Scientist: The target is an archaeal PAS domain-containing protein: MAKQESKTQHEELIKGVYEQLKEVLEESKQAIYIYYDDTHKICNQRFASLLGYKSVEEWSAVNKPFTEAFVNDESQEILVTTYRNAMEDKIGSDIEVSWKKKTGESVRTKVIMVPISHNGELLALHFISKI

The starting nanobody, numbered sequentially along its chain, is: QVQLVESGGGLVQPGGSLRLSCAASGFNFRFSSLTWVRQAPGKGPEWIATIYPFNLAKYADSTKGRFTISRDNAKNTLYLQMTSLKPEDTALYYCARPGRGSEPSLGGAYRGPGTQVTVSS

Folding the sequences together gives this model.
Amino acid sequence: MAKQESKTQHEELIKGVYEQLKEVLEESKQAIYIYYDDTHKICNQRFASLLGYKSVEEWSAVNKPFTEAFVNDESQEILVTTYRNAMEDKIGSDIEVSWKKKTGESVRTKVIMVPISHNGELLALHFISKI
Amino acid sequence: QVQLVESGGGLVQPGGSLRLSCAASGFNFRFSSLTWVRQAPGKGPEWIATIYPFNLAKYADSTKGRFTISRDNAKNTLYLQMTSLKPEDTALYYCARPGRGSEPSLGGAYRGPGTQVTVSS
């Protein structure tokens, strides 16, 4: 049995979230990601491809601060503050975000944040579409 | 019932290092912005650093490069790693959950009682 604690609990949480949302992630025509922390994040292939990653696994394995890795400077503050406010109020929200692709190019999108619950944990689905 | 409880303070020699912890409960830690503030004797509070969701971090000029803010969402714990400590860093250090707004603020609605850091030979 794995030693108790937070890492195993987070891995189980992310696996459970994936299973709960598998059909949405696989069937949506929008790019989608979910962020728990920098080492526990998931997306669908559309999101990975949007940012120029070969696979979901390649994107998820990036172990840097999320905003440094994926978000252009001009969008970092609006992303984090909108996320904070939306999750604290449990209200859906939308914004425009300029992303860094793996290649260094930028892509602008609309981001719609939708709160969901899984086993008592509040998470946000982020639905992404090009502008 | 927001609770913030700091620990890890103490006496350290100049040039030394110390890691402060802030245990949090009563709110959604992962979604929150969290701030370290210090207050030296006879002075007003001084903002040190804020960490936002997605681990975006901002620092005061006075401590940039020497202090690192971080957090562990699994443990609901905020950290301040301090290095190259100077006597001027002697203060009560406390964590805070600032109110809504884009800018760091001193204090905010919820703060802990603090942990004392004393830098002295």
């Amino acid at each position: 049995m794995a030693k108790q604690e937070s890492k195993t609990q987070h891995e189980e949480l992310i696996k459970g979230v994936y299973e709960q949302l598998k059909e949405v992630l696989e069937e949506s025509k929008q790019a989608i990601y979910i962020y728990y922390d920098d080492t526990h994040k998931i997306c669908n292939q559309r999101f990975a491809s949007l940012l120029g990653y070969k696979s979901v696994e390649e994107w998820s394995a990036v172990n840097k601060p999320f905003t440094e890795a994926f978000v252009n400077d001009e969008s970092q503050e609006i992303l984090v503050t909108t996320y904070r406010n939306a999750m604290e109020d449990k209200i859906g929200s939308d914004i425009e975000v300029s992303w860094k692709k793996k290649t260094g190019e930028s892509v602008r999108t609309k981001v719609i944040m939708v709160p969901i619950s899984h086993n008592g944990e509040l998470l946000a689905l982020h639905f992404i579409s090009k502008i | 019932q927001v609770q913030l409880v700091e620990s890890g303070g103490g006496l350290v020699q100049p040039g030394g290092s110390l890691r402060l912890s802030c245990a949090a409960s009563g709110f959604n830690f992962r979604f929150s912005s969290l701030t370290w503030v210090r207050q030296a004797p006879g002075k007003g509070p001084e903002w040190i650093a804020t960490i936002y969701p997605f681990n975006l971090a901002k620092y005061a000029d006075s401590t940039k490069g020497r202090f690192t803010i971080s957090r562990d969402n699994a443990k609901n714990t905020l950290y301040l790693q301090m290095t190259s400590l100077k006597p001027e860093d002697t203060a009560l250090y406390y964590c805070a959950r600032p109110g809504r707004g884009s800018e760091p603020s001193l204090g905010g609605a919820y703060r802990g009682p603090g942990t004392q850091v004393t830098v002295s030979s």

Colleague: All the structures and binding effects here come from computation, not measurement.

Scientist: After Ser33→Gly in CDR1, does the binder attach to the target better than before?

Colleague: No, it is predicted to attach about as before. Ser33 hydrogen-bonds to target Arg84, whereas glycine only grazes it. Meanwhile binder Arg100 gains a hydrogen bond to target Asn85 and a salt bridge with Glu88, which may compensate. The starting design remains the incumbent.

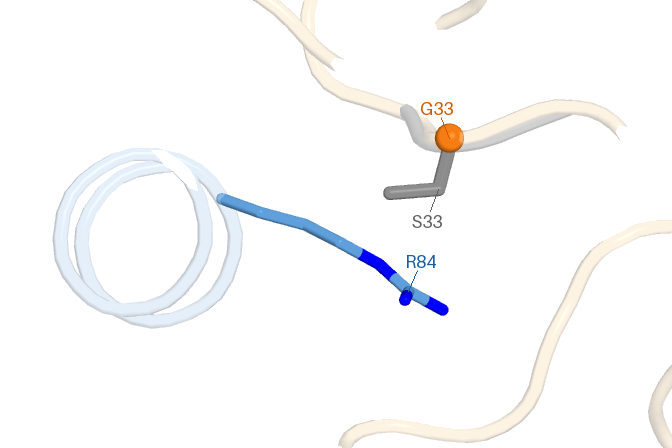
Ser33→Gly beside target Arg84, with the old side chain gray, the new one orange and the target's residues blue. Only one of the repeated predictions is pictured each time, with dashes for its possible hydrogen bonds; the text goes by what most predictions agree on, which may be fewer bonds.

Scientist: Does Arg100→Ser in CDR3 weaken binding?

Colleague: No, predicted binding looks unaffected. Arginine forms a salt bridge with target Asp89, and serine makes no lasting contact. That bridge seems to add little, as is common when water competes for the charges. The incumbent keeps Arg100.

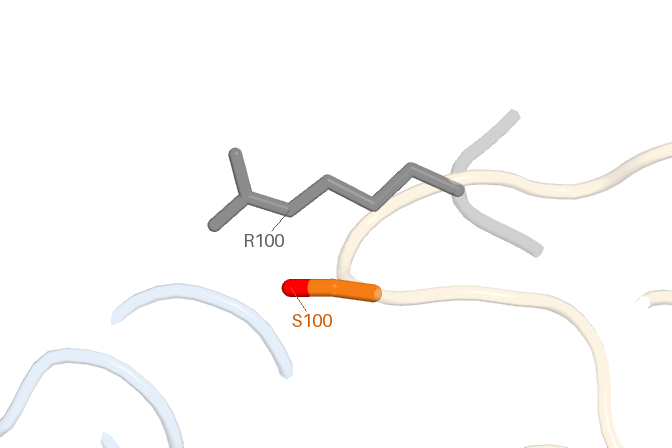
Arg100→Ser, with the old binder laid onto the new pose and no target residue near enough to draw.

Scientist: Is Arg97→Phe in CDR3 worth synthesizing for tighter binding?

Colleague: Yes, likely so, since it is predicted to bind better. Arg97's salt bridge with target Glu88 disappears, and phenylalanine finds no regular partner. However, binder Arg100 now rests against Glu88, and the binder's Gly101 backbone hydrogen-bonds to it. Binder Arg30 also gains a hydrogen bond to target Tyr83. The benefit may be indirect, through a resettled loop. This becomes the incumbent.

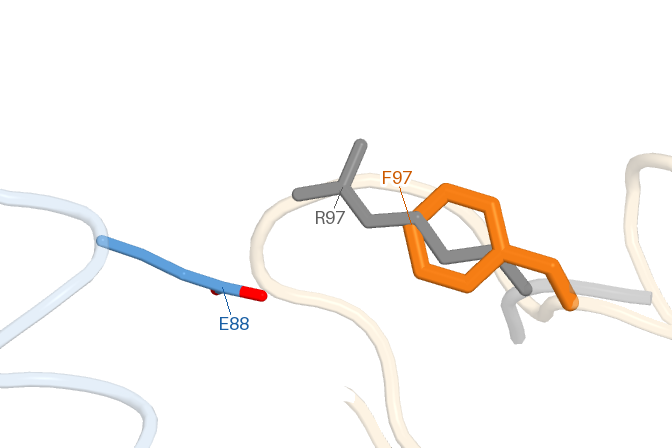
Arg97→Phe, shown with target Glu88.

Scientist: Does Glu103→Leu in CDR3 improve or worsen binding?

Colleague: It worsens predicted binding greatly. In the incumbent, Glu103 forms a salt bridge with target Arg84, which leucine merely brushes. Binder Phe54 gains contact with target Thr67, but binder Arg30 loses its bond to target Tyr83. Leaving Arg84 without its negative partner is the likely cost, and the edit is dropped.

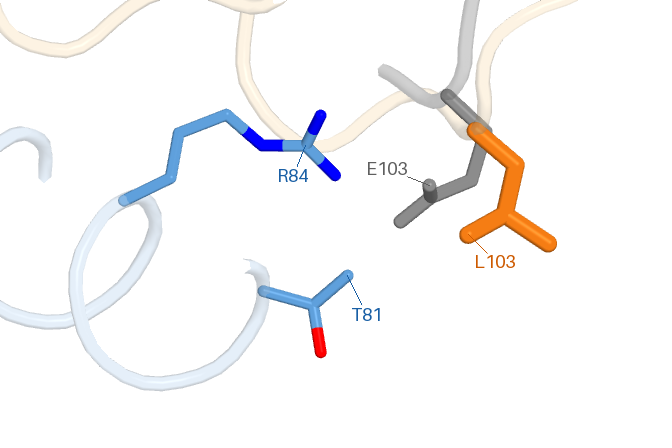
Glu103→Leu, shown with target Thr81 and Arg84.

Scientist: With Phe54→Trp in CDR2 and Pro104→Trp in CDR3, is binding tighter or looser than the incumbent's?

Colleague: Far looser, by prediction. Phe54 nestles among target Tyr35, Phe66, Leu79, Val80 and Tyr83, and tryptophan also reaches Tyr33, Thr67 and His126. Pro104 skims target Arg84, while Trp104 has no stable contact. Binder Arg100 loses its packing against target Glu88, and Gly101 its hydrogen bond there. The pocket may be crowded or CDR3 disturbed, but the two effects cannot be separated. Neither edit is kept.

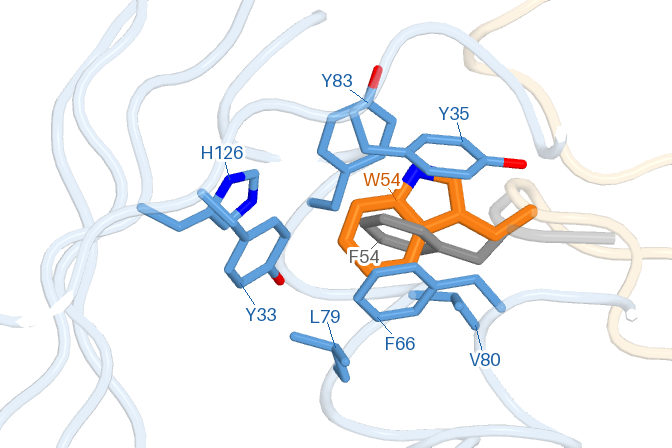
Phe54→Trp among target Tyr33, Tyr35, Phe66, Leu79, Val80, Tyr83 and His126.

Scientist: Does the binder attach better after Tyr52→Leu in CDR2 together with Pro104→Arg?

Colleague: No, it is expected to attach much less well. Leucine lies against target Val80 as tyrosine does, and Arg104 loses proline's light touch on target Arg84. Binder Pro53 and Phe54 gain packing, but the hydrogen bonds from binder Arg30 to target Tyr83 and from binder Gly101 to target Glu88 vanish. Replacing a rigid proline with a positive charge near Arg84 could contribute. The incumbent stays.

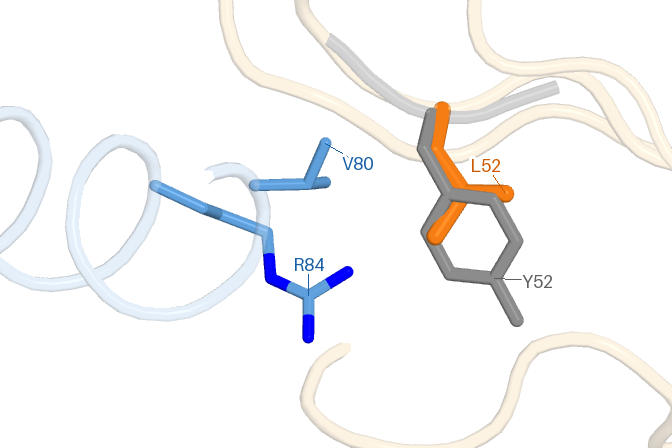
Tyr52→Leu, shown with target Val80 and Arg84.

Scientist: Is a variant with Lys58→Tyr in CDR2 and Pro98→Leu in CDR3 worth making?

Colleague: No, it is predicted to bind far worse. Neither original residue consistently touches the target in the incumbent, and the variant cannot be placed reliably, so contacts do not explain this. Both edits are discarded.

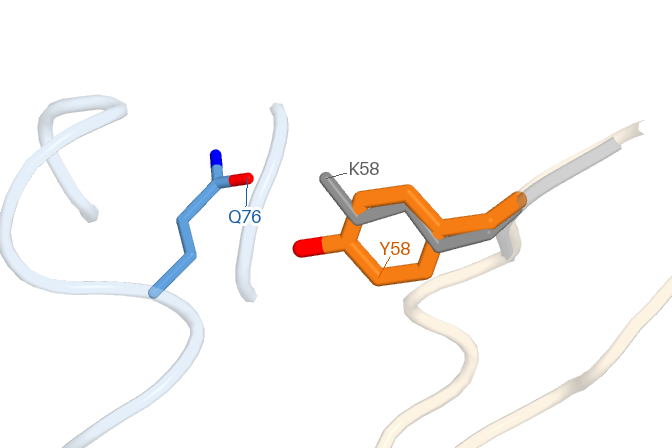
Lys58→Tyr near target Gln76, with the variant laid onto the earlier design's pose.

Scientist: Does combining Ser33→Gly with Glu103→Leu improve or worsen binding?

Colleague: It sharply worsens computed binding. Target Arg84 loses both its faint contact with Ser33 and its salt bridge with Glu103, and neither replacement engages the target. Binder Arg100 also loses a hydrogen bond to target Glu88's backbone. This echoes the round with Glu103→Leu alone, and the incumbent stands.

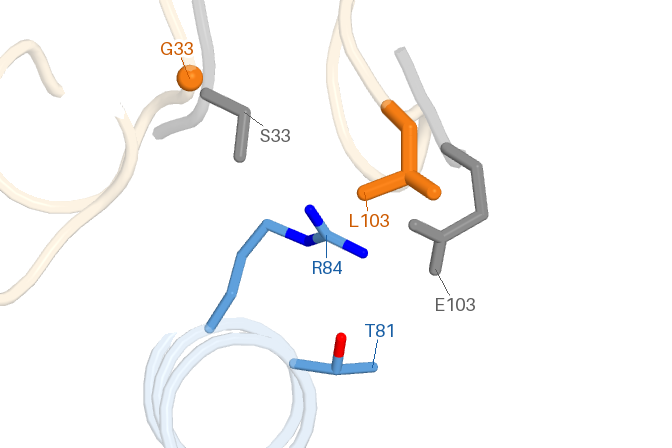
Glu103→Leu and Ser33→Gly, shown with target Thr81 and Arg84.

Scientist: With Tyr52→Leu alone, does the binder hold more tightly or more loosely?

Colleague: More loosely, in the prediction. Both side chains meet target Val80, and binder Pro53 gains contact with it too, so the contacts offer no clear reason. The aromatic ring may fit better or support the loop. Tyr52 stays.

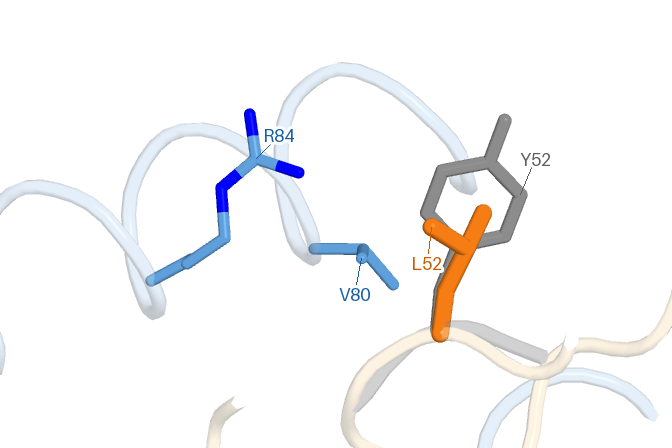
Tyr52→Leu beside target Val80 and Arg84.

Scientist: After Phe31→Ile in CDR1 and Asn55→Gly in CDR2, does it attach better?

Colleague: Yes, it is predicted to attach better. Ile31 keeps phenylalanine's packing against target Tyr83 and Met87 but gives up Glu88 and Leu122. Asn55 hydrogen-bonds to target Asp38 and lies against Pro65, whereas glycine only skims that area. Binder Arg30 loses its bond to Tyr83, but the backbone of binder Phe54 gains hydrogen bonds to target Tyr35 and the backbones of Phe66 and Thr67. Small, flexible glycine may let the loop settle closer, though neither edit is tested alone. Both enter the incumbent.

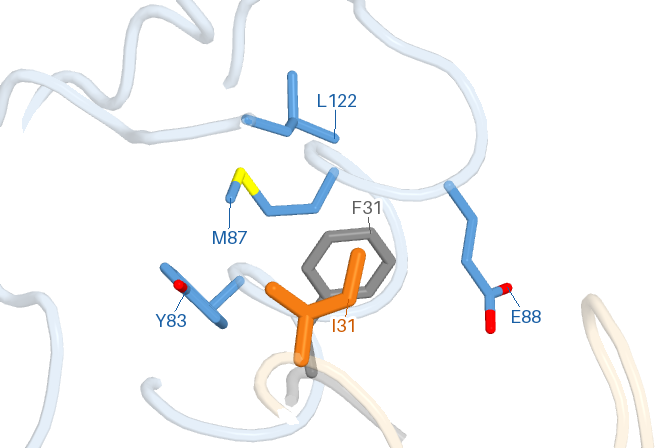
Phe31→Ile among target Tyr83, Met87, Glu88 and Leu122.

Scientist: Do Phe54→Leu and Arg100→Lys together weaken binding?

Colleague: No, they strengthen modelled binding. Leucine touches the same hydrophobic pocket and keeps the backbone bonds to target Thr67, though not those to Tyr35 and Phe66. Lysine still leans on target Glu88, without arginine's hydrogen bond there or its bridge to Asp89. Binder Arg30 gains hydrogen bonds to target Tyr36 and Tyr83, plus packing against Asp37, which may outweigh those losses. The pair is carried forward and shares the credit.

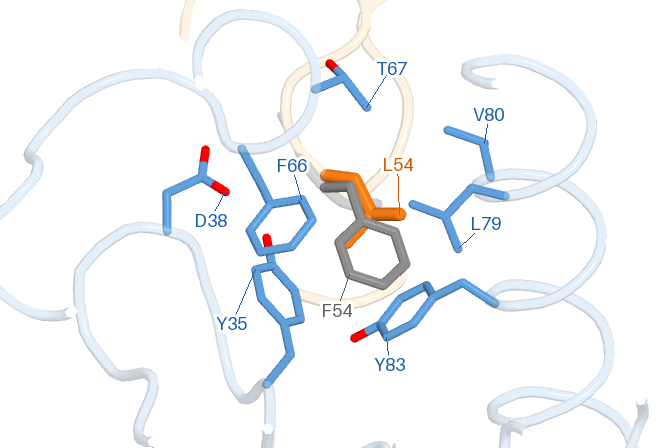
Phe54→Leu among target Tyr35, Asp38, Phe66, Thr67, Leu79, Val80 and Tyr83.

Scientist: Is Arg30→Ser in CDR1, paired with Tyr52→His, worth synthesizing?

Colleague: No, expect much weaker binding. Arg30 forms a salt bridge with target Glu121 and hydrogen-bonds to Tyr36, Tyr83 and the backbones of Tyr36 and Leu122. Short, neutral serine keeps none of this. Histidine retains tyrosine's contact with target Val80, while hydrogen bonds to target Asp37 and Arg84 disappear elsewhere. Losing arginine's network is the likelier cause, though histidine may contribute. The incumbent is unchanged.

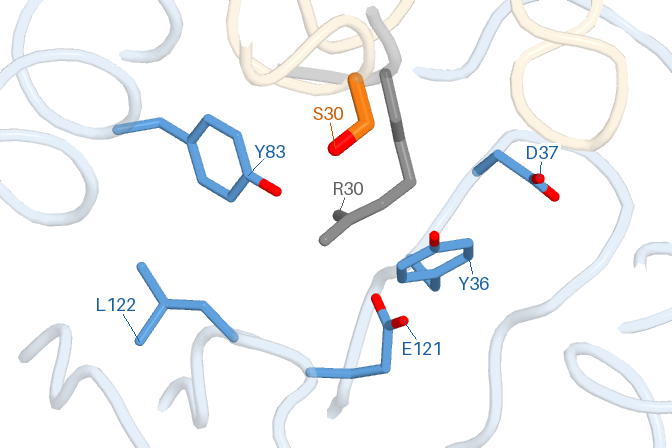
Arg30→Ser, shown with target Tyr36, Asp37, Tyr83, Glu121 and Leu122.

Scientist: Do Arg30→Lys and Leu54→Arg improve or worsen binding?

Colleague: They worsen it greatly in the prediction. The variant has no trustworthy pose, so its contacts are unknown. Arginine at 54 would bring charge into leucine's hydrophobic pocket, and lysine at 30 lacks arginine's broad hydrogen-bonding group. Either could hurt, and neither is kept.

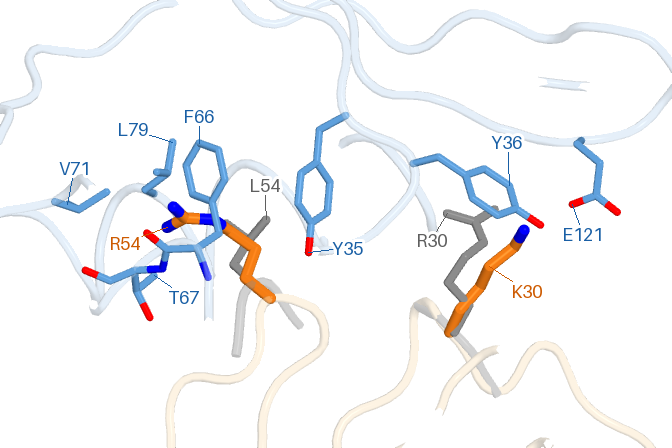
Leu54→Arg and Arg30→Lys laid onto the earlier design's pose, with target residues including Tyr35, Tyr36, Phe66, Leu79 and Glu121.

Scientist: With Leu56→Ser in CDR2 and Lys100→Gln, is binding tighter or looser?

Colleague: Much looser, as modelled. Leu56 sits against target Gln76 and Val80, with its backbone bonded to Thr67, whereas serine hardly reaches Thr67 or Val80. Glutamine loses lysine's contact with target Glu88. Binder Lys58 also loses a salt bridge with target Glu77, and binder Lys75 its contact with target Lys3. Since position 100 tolerates serine in an earlier round, losing leucine is the stronger suspect. The incumbent holds.

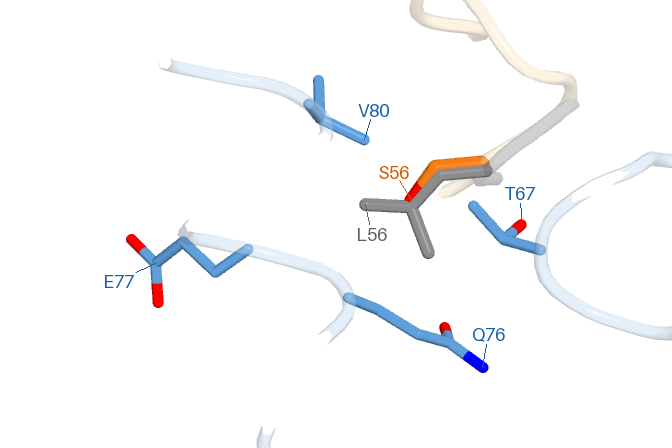
Leu56→Ser, shown with target Thr67, Gln76, Glu77 and Val80.

Scientist: Does the binder attach better after Ser102→Tyr in CDR3?

Colleague: No, it is predicted to attach far less well. Ser102's backbone hydrogen-bonds to target Arg84, and the variant's placement is too uncertain to read contacts from. A bulky ring may not fit this stretch of loop. Serine stays.

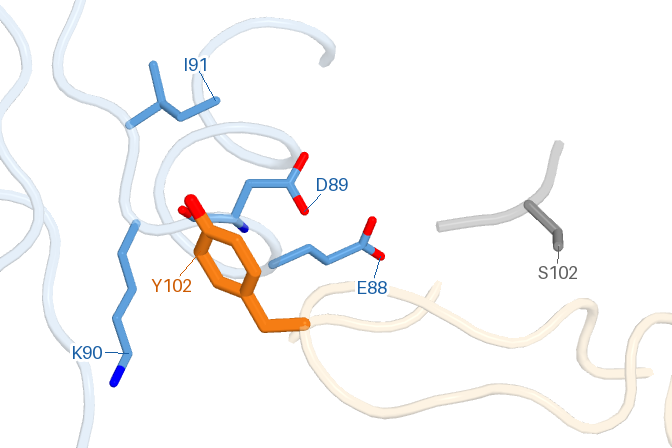
Ser102→Tyr laid onto the earlier design's pose, with target Glu88, Asp89, Lys90 and Ile91.

Scientist: Which design is best overall?

Colleague: The incumbent carrying Phe31→Ile, Phe54→Leu, Asn55→Gly, Arg97→Phe and Arg100→Lys. It is predicted to bind far better than the start, with a confidently modelled interface: QVQLVESGGGLVQPGGSLRLSCAASGFNFRISSLTWVRQAPGKGPEWIATIYPLGLAKYADSTKGRFTISRDNAKNTLYLQMTSLKPEDTALYYCAFPGKGSEPSLGGAYRGPGTQVTVSS

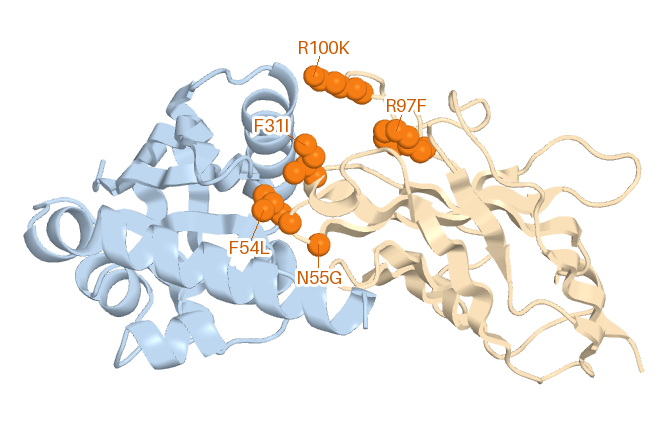
The whole final complex, with the target pale blue, the binder pale orange and side chains that differ from the start as orange spheres.

Scientist: What does this target want from a binder?

Colleague: The predictions favor a hydrophobic center with polar anchors around it. Binder Leu54 occupies the pocket of target Tyr35, Phe66, Leu79, Val80 and Tyr83. Binder Tyr52 and Leu56 cover target Val80, and binder Ile31 meets target Tyr83 and Met87. Glycine at binder position 55 accompanies close backbone bonding to target Thr67.

The favored anchors are binder Arg30, reaching target Glu121 and Tyr36, and binder Glu103, pairing with target Arg84. Other salt bridges look dispensable: binder position 97 does better with phenylalanine, and position 100 can do without arginine.

The predictions argue against leucine at binder position 52 or 103 and tyrosine at 102. Less certainly, because the evidence comes from paired edits, they discourage charge or extra bulk at 54, a small polar residue at 56, and replacing binder Arg30, Lys58, Pro98 or Pro104.